Variants of a minibinder against a TIGR01244 family sulfur transferase

The target was a TIGR01244 family sulfur transferase from Kordiimonadales.

Target sequence: MTDFRQVTDLISVAPQISEEDIDRAAADGVKLIICNRPDGEEAGQPPLAELKAHAAAKGIPLVLIPIASGQFTLDAVQQMAASLKEADGEKVLAYCRSGTRSCVLWAMAEAYTKGLSTDELIERGAVAGYDLAPMAAMFENLRAMEA

Starting binder sequence: GIPELQAMLKVIMEAILKVAALIGNDLGQEVTDEQMRGRKRLYAALNNLFAAVHAEVRRLKREERRRNGQ

The two are predicted to dock like this:
Amino acid sequence: MTDFRQVTDLISVAPQISEEDIDRAAADGVKLIICNRPDGEEAGQPPLAELKAHAAAKGIPLVLIPIASGQFTLDAVQQMAASLKEADGEKVLAYCRSGTRSCVLWAMAEAYTKGLSTDELIERGAVAGYDLAPMAAMFENLRAMEA
Amino acid sequence: GIPELQAMLKVIMEAILKVAALIGNDLGQEVTDEQMRGRKRLYAALNNLFAAVHAEVRRLKREERRRNGQ
């Protein structure tokens, strides 16, 4: 049973999820699932199409914002920010292999849109089990960019 | 000029984002302590470069406002 690691009242991050985990997400009131893991990244990985179909049967869109080979891009940051804005206060579950890419991308998107302070990003990441402190300078620079 | 420096900021940020992934270790990659120290030095240098270019953009924008009667 995959651990849903709460980052804020609205978003949790997780390692690779299963169809059973999607059932739990639905019961928890999740309205959007974001996959940050490229399809077929590892042997035995649940096929994305099957997870999307299962989520759709529960009325939950599952969208792909892939972070391939560990490469974050400004486009992915912008897509994450847009998806969180579209969720408009509804609960979101984001996942990848270990949850790390999802947590980092969330923090990048928050910094880019000037949402939470860098200290708050680090604190919430730590509560969820992720050390974001080494990325503080990047968060400040993302915040300085003109969106 | 300002447009050229703003284009540089985007390029530098893309580089920062790539190096941040190398520090994150999400894919379970094995790296030596020396390799990780190198990645961290590159990350710091890129962030410092971003900040310096951004400061120059800010300075030029202030200069432009003064010349325009602000």

Every structure and binding outcome described here came from prediction, and none was measured.

Round 1 tested Leu17→Ala + Lys18→Phe in the binder's first helix. Leu17 had rested against target Phe72, Thr73, Leu74 and Met108, while Lys18 only grazed target Gln71 and Phe72. The pair greatly weakened predicted binding and was dropped. Ala17 scarcely reached the target, and Phe18 met target Gly70. Lost hydrophobic packing at position 17 was the likelier cause, although the changes were not separated.

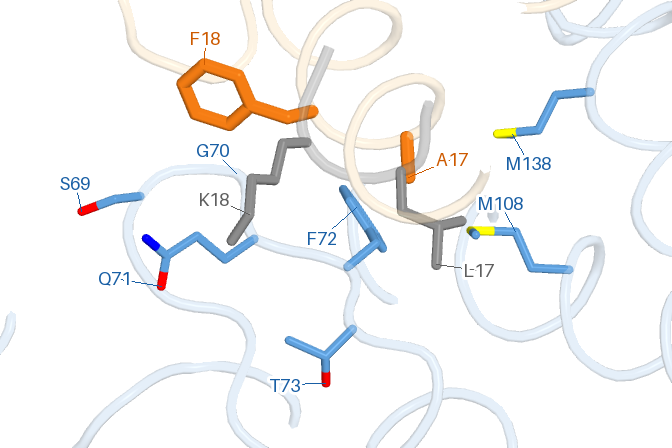
Leu17→Ala + Lys18→Phe, with old side chains in gray, new ones in orange and target residues, including Gly70, Phe72 and Met108, in blue. In every panel, a dashed line is a polar contact in that particular model; only those that persist from model to model count as bonds in the text.

Round 2 tested Lys18→Tyr + Asp26→Leu. Lys18 lay at the interface's edge, and loop residue Asp26 had touched target Thr100, hydrogen-bonded to Ser98 and formed a salt bridge with Arg101. Against the starting design, the variant roughly tied on predicted affinity and was not kept. Tyr18 contacted target Gln71, and Leu26 contacted target Phe72 and Thr100, so new packing may have offset the lost polar bonds.

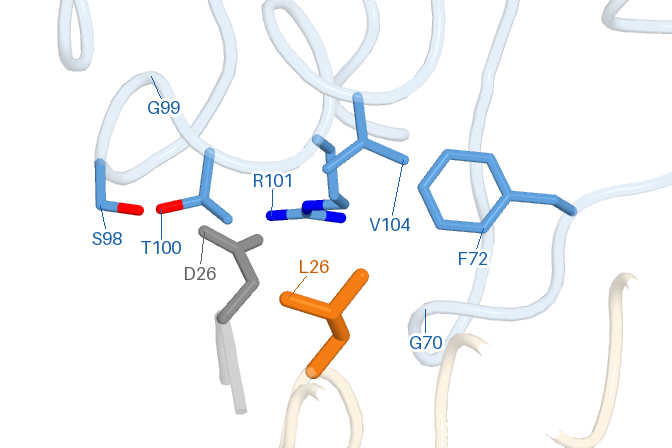
Asp26→Leu beside target Phe72, Ser98, Thr100 and Arg101.

Round 3 combined Gln6→Met + Phe50→Ile. Gln6 had brushed target Glu146, and Phe50, in the second helix, had lain against target Asn141 and Met145. These changes yielded a far looser binder in the prediction and were discarded. The variant could not be placed reliably on the target, leaving no contacts to interpret. Branched isoleucine may have been a poor substitute for a flat ring.

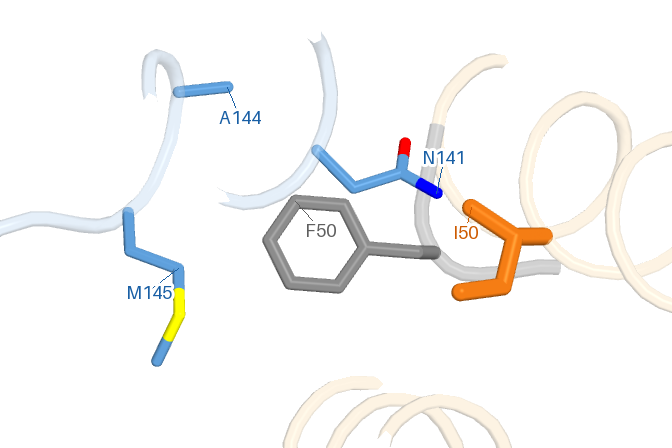
Phe50→Ile with target Asn141, Ala144 and Met145.

Round 4 introduced Leu17→Ile + Phe50→Asn, replacing the leucine beside target Phe72 and Met108 and the ring over target Asn141 and Met145. Expected binding was greatly diminished, and the starting design stayed. No dependable bound arrangement emerged. A small polar asparagine probably could not cover the surface that phenylalanine had, but the isoleucine's share in the loss was unknown.

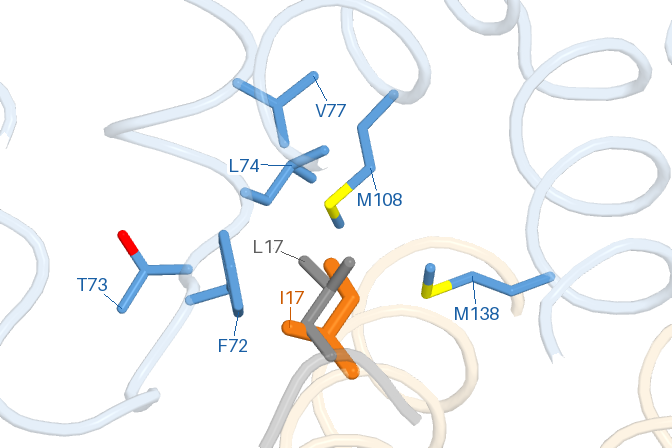
Leu17→Ile among target Phe72, Leu74, Val77 and Met108.

Round 5 tested Glu14→Met + Ile16→Gln. Glu14 had leaned on target Leu74 and hydrogen-bonded to its backbone, and Ile16 had contacted target Met138. The pair left the binder's modelled hold looser and was rejected. Gln16 hydrogen-bonded to target Asn141, but Met14 found no lasting contact, and binder Leu17 lost target Leu74. The new bond apparently did not repay the loss of a backbone anchor and of nonpolar packing.

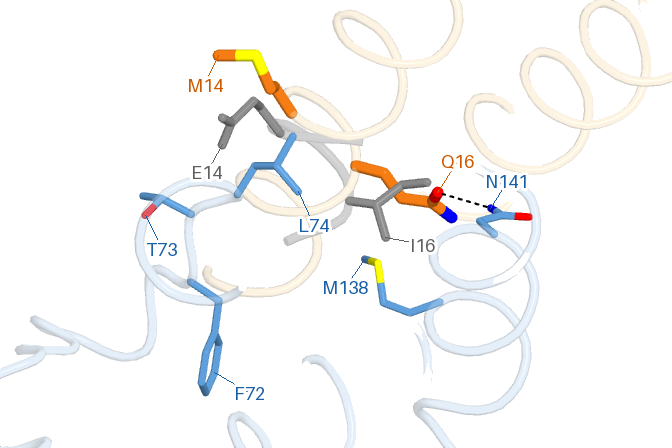
Glu14→Met + Ile16→Gln near target Leu74, Met138 and Asn141.

Round 6 paired Ala21→Gly + Asn47→Leu. Ala21 had sat against target Gly70 and Phe72; Asn47 had touched target Ala137 and hydrogen-bonded to Asn141 and the Met138 backbone. Computed binding was about as strong as in the starting design, which was retained. Gly21 made only faint contact, while Leu47 lay against target Ala137 and Met138. Nonpolar contact may have replaced the hydrogen bonds, or the two changes may have cancelled.

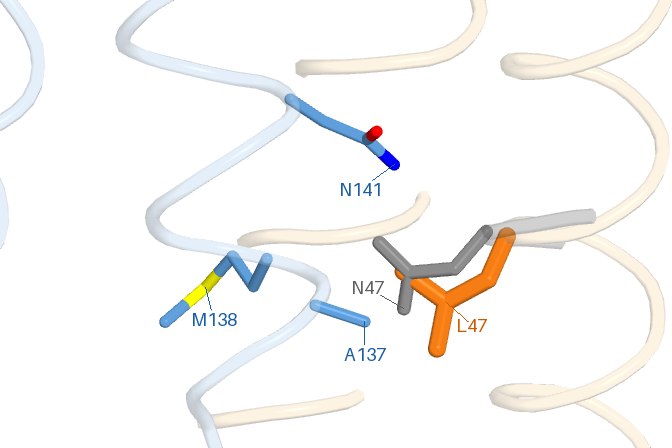
Asn47→Leu with target Ala137, Met138 and Asn141.

Round 7 tested Ile16→Leu + Phe50→Lys, at positions that had contacted target Met138 and target Asn141 and Met145, respectively. The changes sharply weakened predicted binding and were dropped. The complex was too uncertain to show contacts. Since leucine preserved the hydrophobic character of position 16, the exchange of a ring for a flexible, charged lysine seemed the likelier cause.

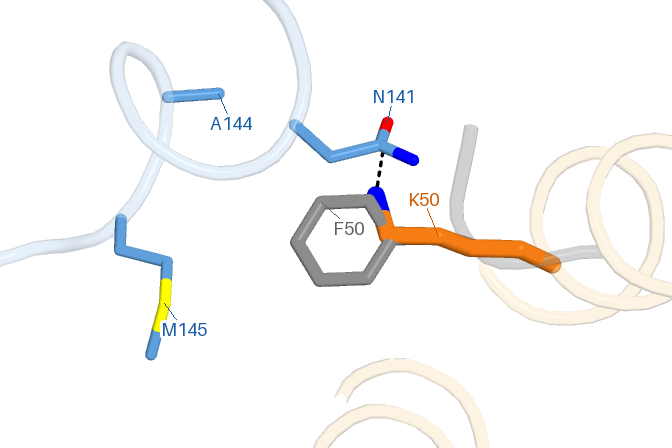
Phe50→Lys beside target Asn141, Ala144 and Met145.

Round 8 combined Ala21→Pro + Phe50→Val. The alanine had touched target Gly70 and Phe72, and the phenylalanine target Asn141 and Met145. The variant lost on predicted affinity to the starting design, which remained in place. Pro21 kept the alanine's partners, but Val50 no longer reached target Met145. Both the shorter side chain and the strain of proline within a helix could have contributed.

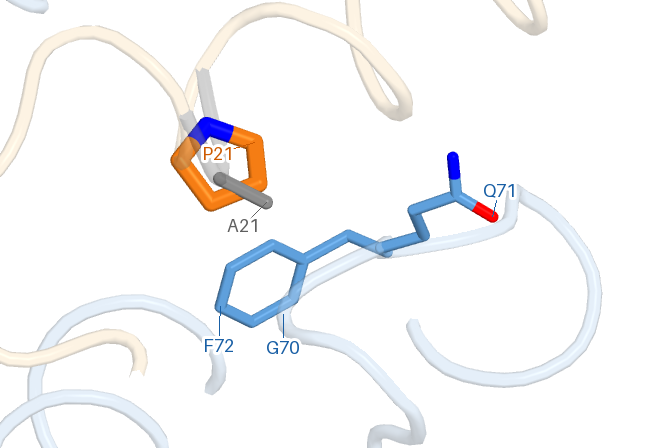
Ala21→Pro with target Gly70, Gln71 and Phe72.

Round 9 introduced Glu14→Arg + Ala21→Glu, replacing the glutamate bonded to the target's Leu74 backbone and the alanine beside target Gly70 and Phe72. Expected binding was much diminished, and neither change was kept. Arg14 merely grazed target Leu74, Glu21 met target Gly70 and Gln71, and binder Leu17 and Tyr43 lost their packing against target Phe72 and Met138, respectively. Arginine's side chain could not accept the backbone hydrogen bond, and the larger residue at 21 may have displaced the helix.

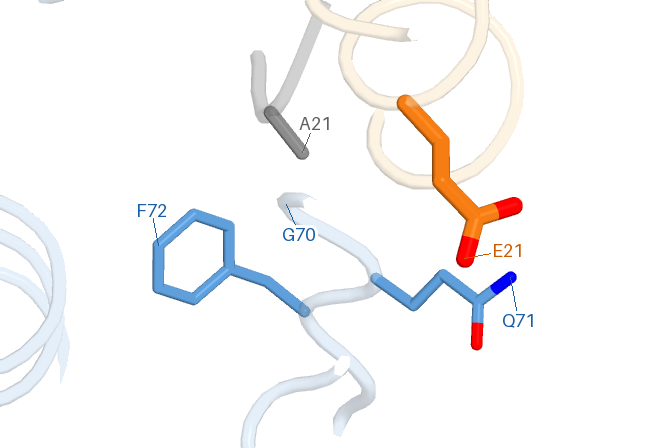
Ala21→Glu beside target Gly70, Gln71 and Phe72.

Round 10 tested Ala15→Leu + Ala21→Gly. Ala15 had made no consistent contact, whereas Ala21 had abutted target Gly70 and Phe72. The pair left the predicted hold tighter, and this variant became the best design so far. Leu15 stayed off the target and Gly21 only skimmed it, but binder Leu17 gained target Val77. The helix may have settled differently, though the contacts explained little, and the same glycine had brought no net gain in round 6.

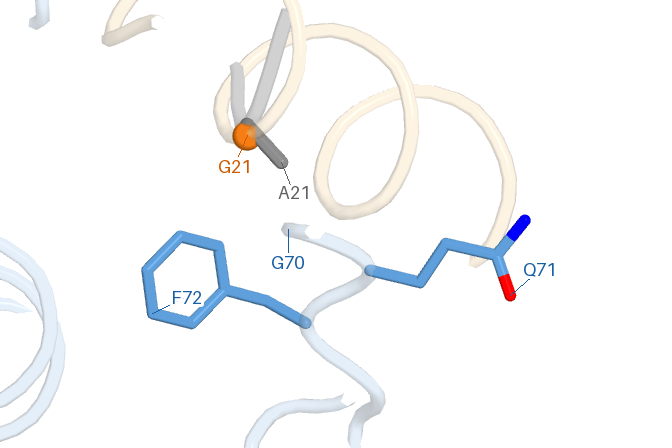
Ala21→Gly with target Gly70, Gln71 and Phe72.

Round 11 applied Tyr43→Val + Phe50→Gln to that design. Tyr43, in the second helix, had rested on target Met138 and hydrogen-bonded to the backbone of Pro134, Met135 and Met138; Phe50 still covered target Asn141 and Met145. Computed binding was far weaker than in the best design so far, and the variant was discarded. No trustworthy placement was obtained. Removing both rings plausibly deprived the second helix of much of its support.

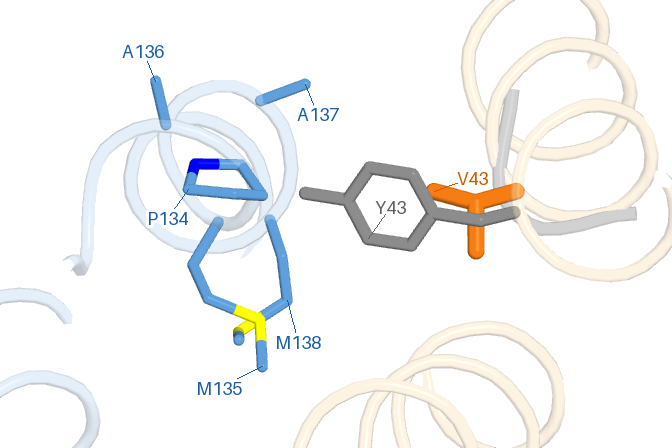
Tyr43→Val near target Pro134, Met135 and Met138.

Round 12 tested Gly24→Ile + Tyr43→Phe. Gly24, in the first helix, had lacked a stable partner, while Tyr43 had bonded to the target backbone around Met135. The pair strengthened predicted binding, and both changes were carried forward. Ile24 nestled against target Phe72, Val104 and Met135, Phe43 contacted target Met135 and Met138, and binder Ala20 and Ile23 also reached target Met135. An enlarged hydrophobic cluster probably outweighed the lost hydrogen bonds, though neither change could be credited alone.

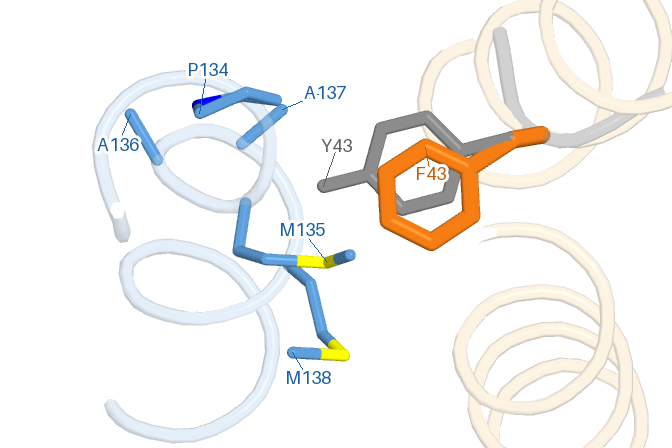
Tyr43→Phe near target Pro134, Met135 and Met138.

Round 13 combined Ile24→Val + Phe50→Trp. Ile24 had spanned target Phe72, Val104 and Met135, and Phe50 target Asn141 and Met145. The changes yielded a binder predicted to be roughly equivalent to the best design so far and were not adopted. Val24 retained only target Met135, while Trp50 kept the phenylalanine's partners and added target Ala144. The broader ring may have compensated for thinner packing at position 24.

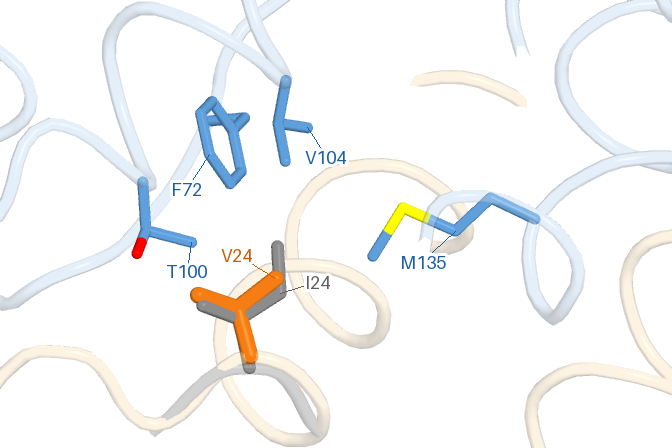
Ile24→Val among target Phe72, Val104 and Met135.

Round 14 placed Leu27→Val + Gln29→Glu in the binder's loop. Leu27 had touched target Glu41 and Ser69, and Gln29 had no regular partner. Expected binding was essentially unaltered, so the round 12 design stayed. Val27 still met target Ser69, and Glu29 remained unengaged, suggesting that the interface depended little on either side chain.

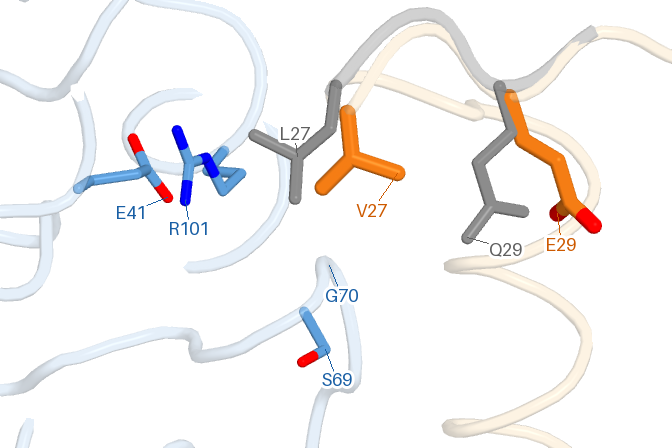
Leu27→Val + Gln29→Glu with target Glu41, Ser69 and Arg101.

Round 15 tested Leu27→Ser + Phe50→His, replacing the leucine beside target Glu41 and Ser69 and the ring over target Asn141 and Met145. The pair left the modelled hold about as it was and was not kept. Ser27 made no persistent contact, while His50 lay against target Asn141 and hydrogen-bonded to it. A flat ring with an added polar bond may have made up for losing target Met145.

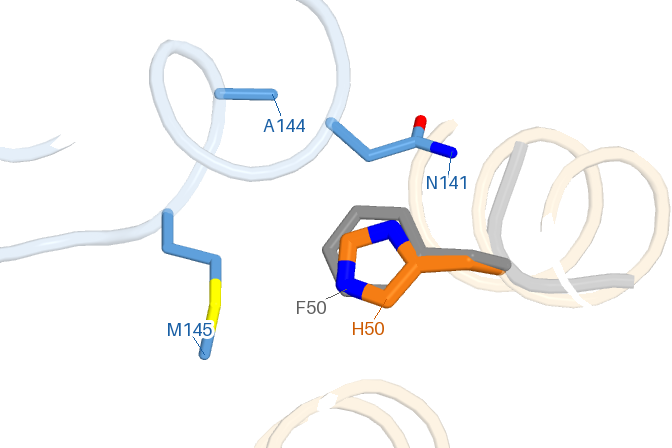
Phe50→His beside target Asn141, Ala144 and Met145.

Round 16 paired Phe50→Trp + His54→Tyr, one helical turn apart. Phe50 had contacted target Asn141 and Met145, and His54 target Ala144. Predicted binding was about as strong as in the best design so far, which was retained. Both new rings kept those partners, and Trp50 also reached target Ala144. The site appeared to accommodate larger aromatic residues without rewarding them.

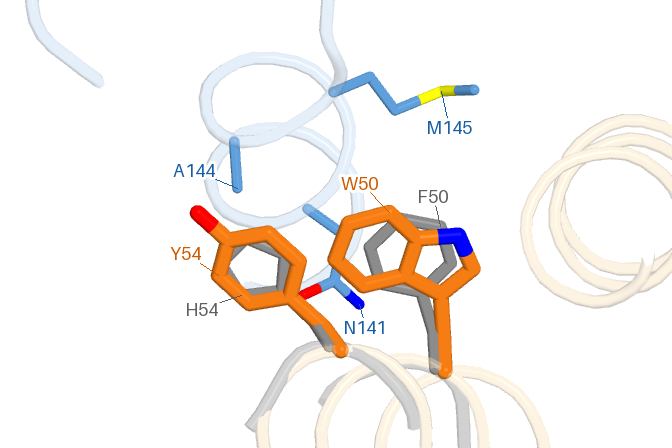
Phe50→Trp + His54→Tyr with target Asn141, Ala144 and Met145.

Round 17 tested Leu17→Val + Lys61→Glu. Leu17 had contacted target Phe72, Thr73, Leu74, Met108 and Met138, and Lys61 had formed a salt bridge with target Glu146. The changes left predicted binding much as it was and were not adopted. Val17 kept target Phe72, Thr73 and Met108, while Glu61 sat near the like-charged target Glu146. Valine apparently preserved enough packing in this design, and the salt bridge probably contributed little.

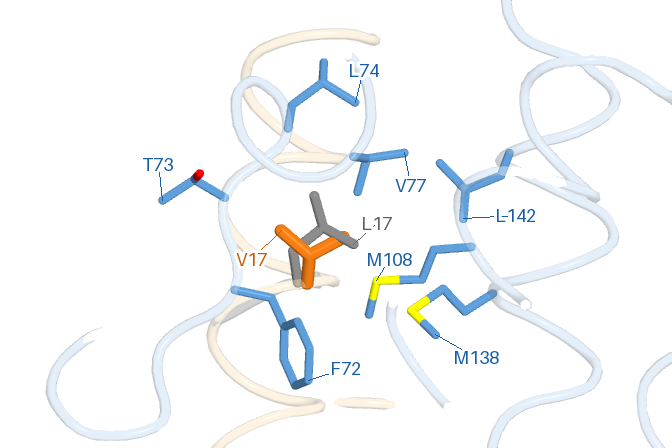
Leu17→Val among target Phe72, Thr73, Leu74, Met108 and Met138.

The best design overall came from round 12 and carried Ala15→Leu + Ala21→Gly + Gly24→Ile + Tyr43→Phe. It was predicted to bind far more strongly than the starting design, with a confidently modelled interface.

Final binder sequence: GIPELQAMLKVIMELILKVAGLIINDLGQEVTDEQMRGRKRLFAALNNLFAAVHAEVRRLKREERRRNGQ

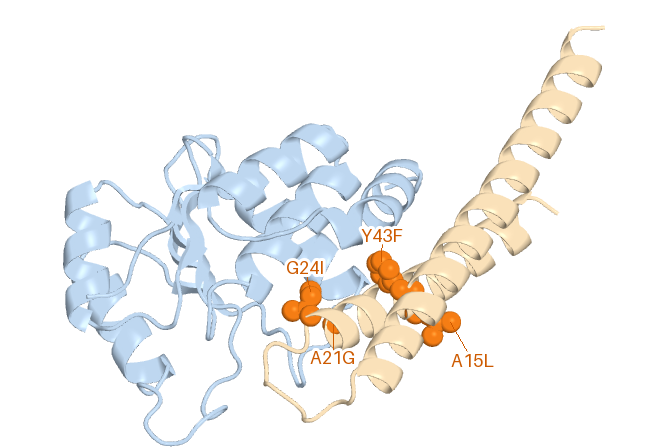
The whole final complex, with the target in pale blue, the binder in pale orange and side chains that differ from the start as orange spheres.

The predictions favored a hydrophobic binder face covering target Phe72, Val104, Met108, Met135 and Met138. This meant aliphatic side chains at binder positions 16, 17 and 24 and phenylalanine at 43, with a very small residue at 21 and a hydrogen-bond acceptor such as glutamate at 14 for the target's Leu74 backbone. At binder position 50 they favored a flat ring against target Asn141. Phenylalanine, tryptophan and histidine all served, although the latter two were tried only after round 12. Binder Met13 also packed in that region but was never varied. Binder positions 26, 27, 29, 47, 54 and 61 tolerated the replacements tried.

The predictions disfavored every variant with a nonaromatic residue at binder position 50, as well as those with alanine at 17, proline or glutamate at 21, or a replacement for Glu14. Because all changes were made in pairs, these preferences for single positions remained inferences.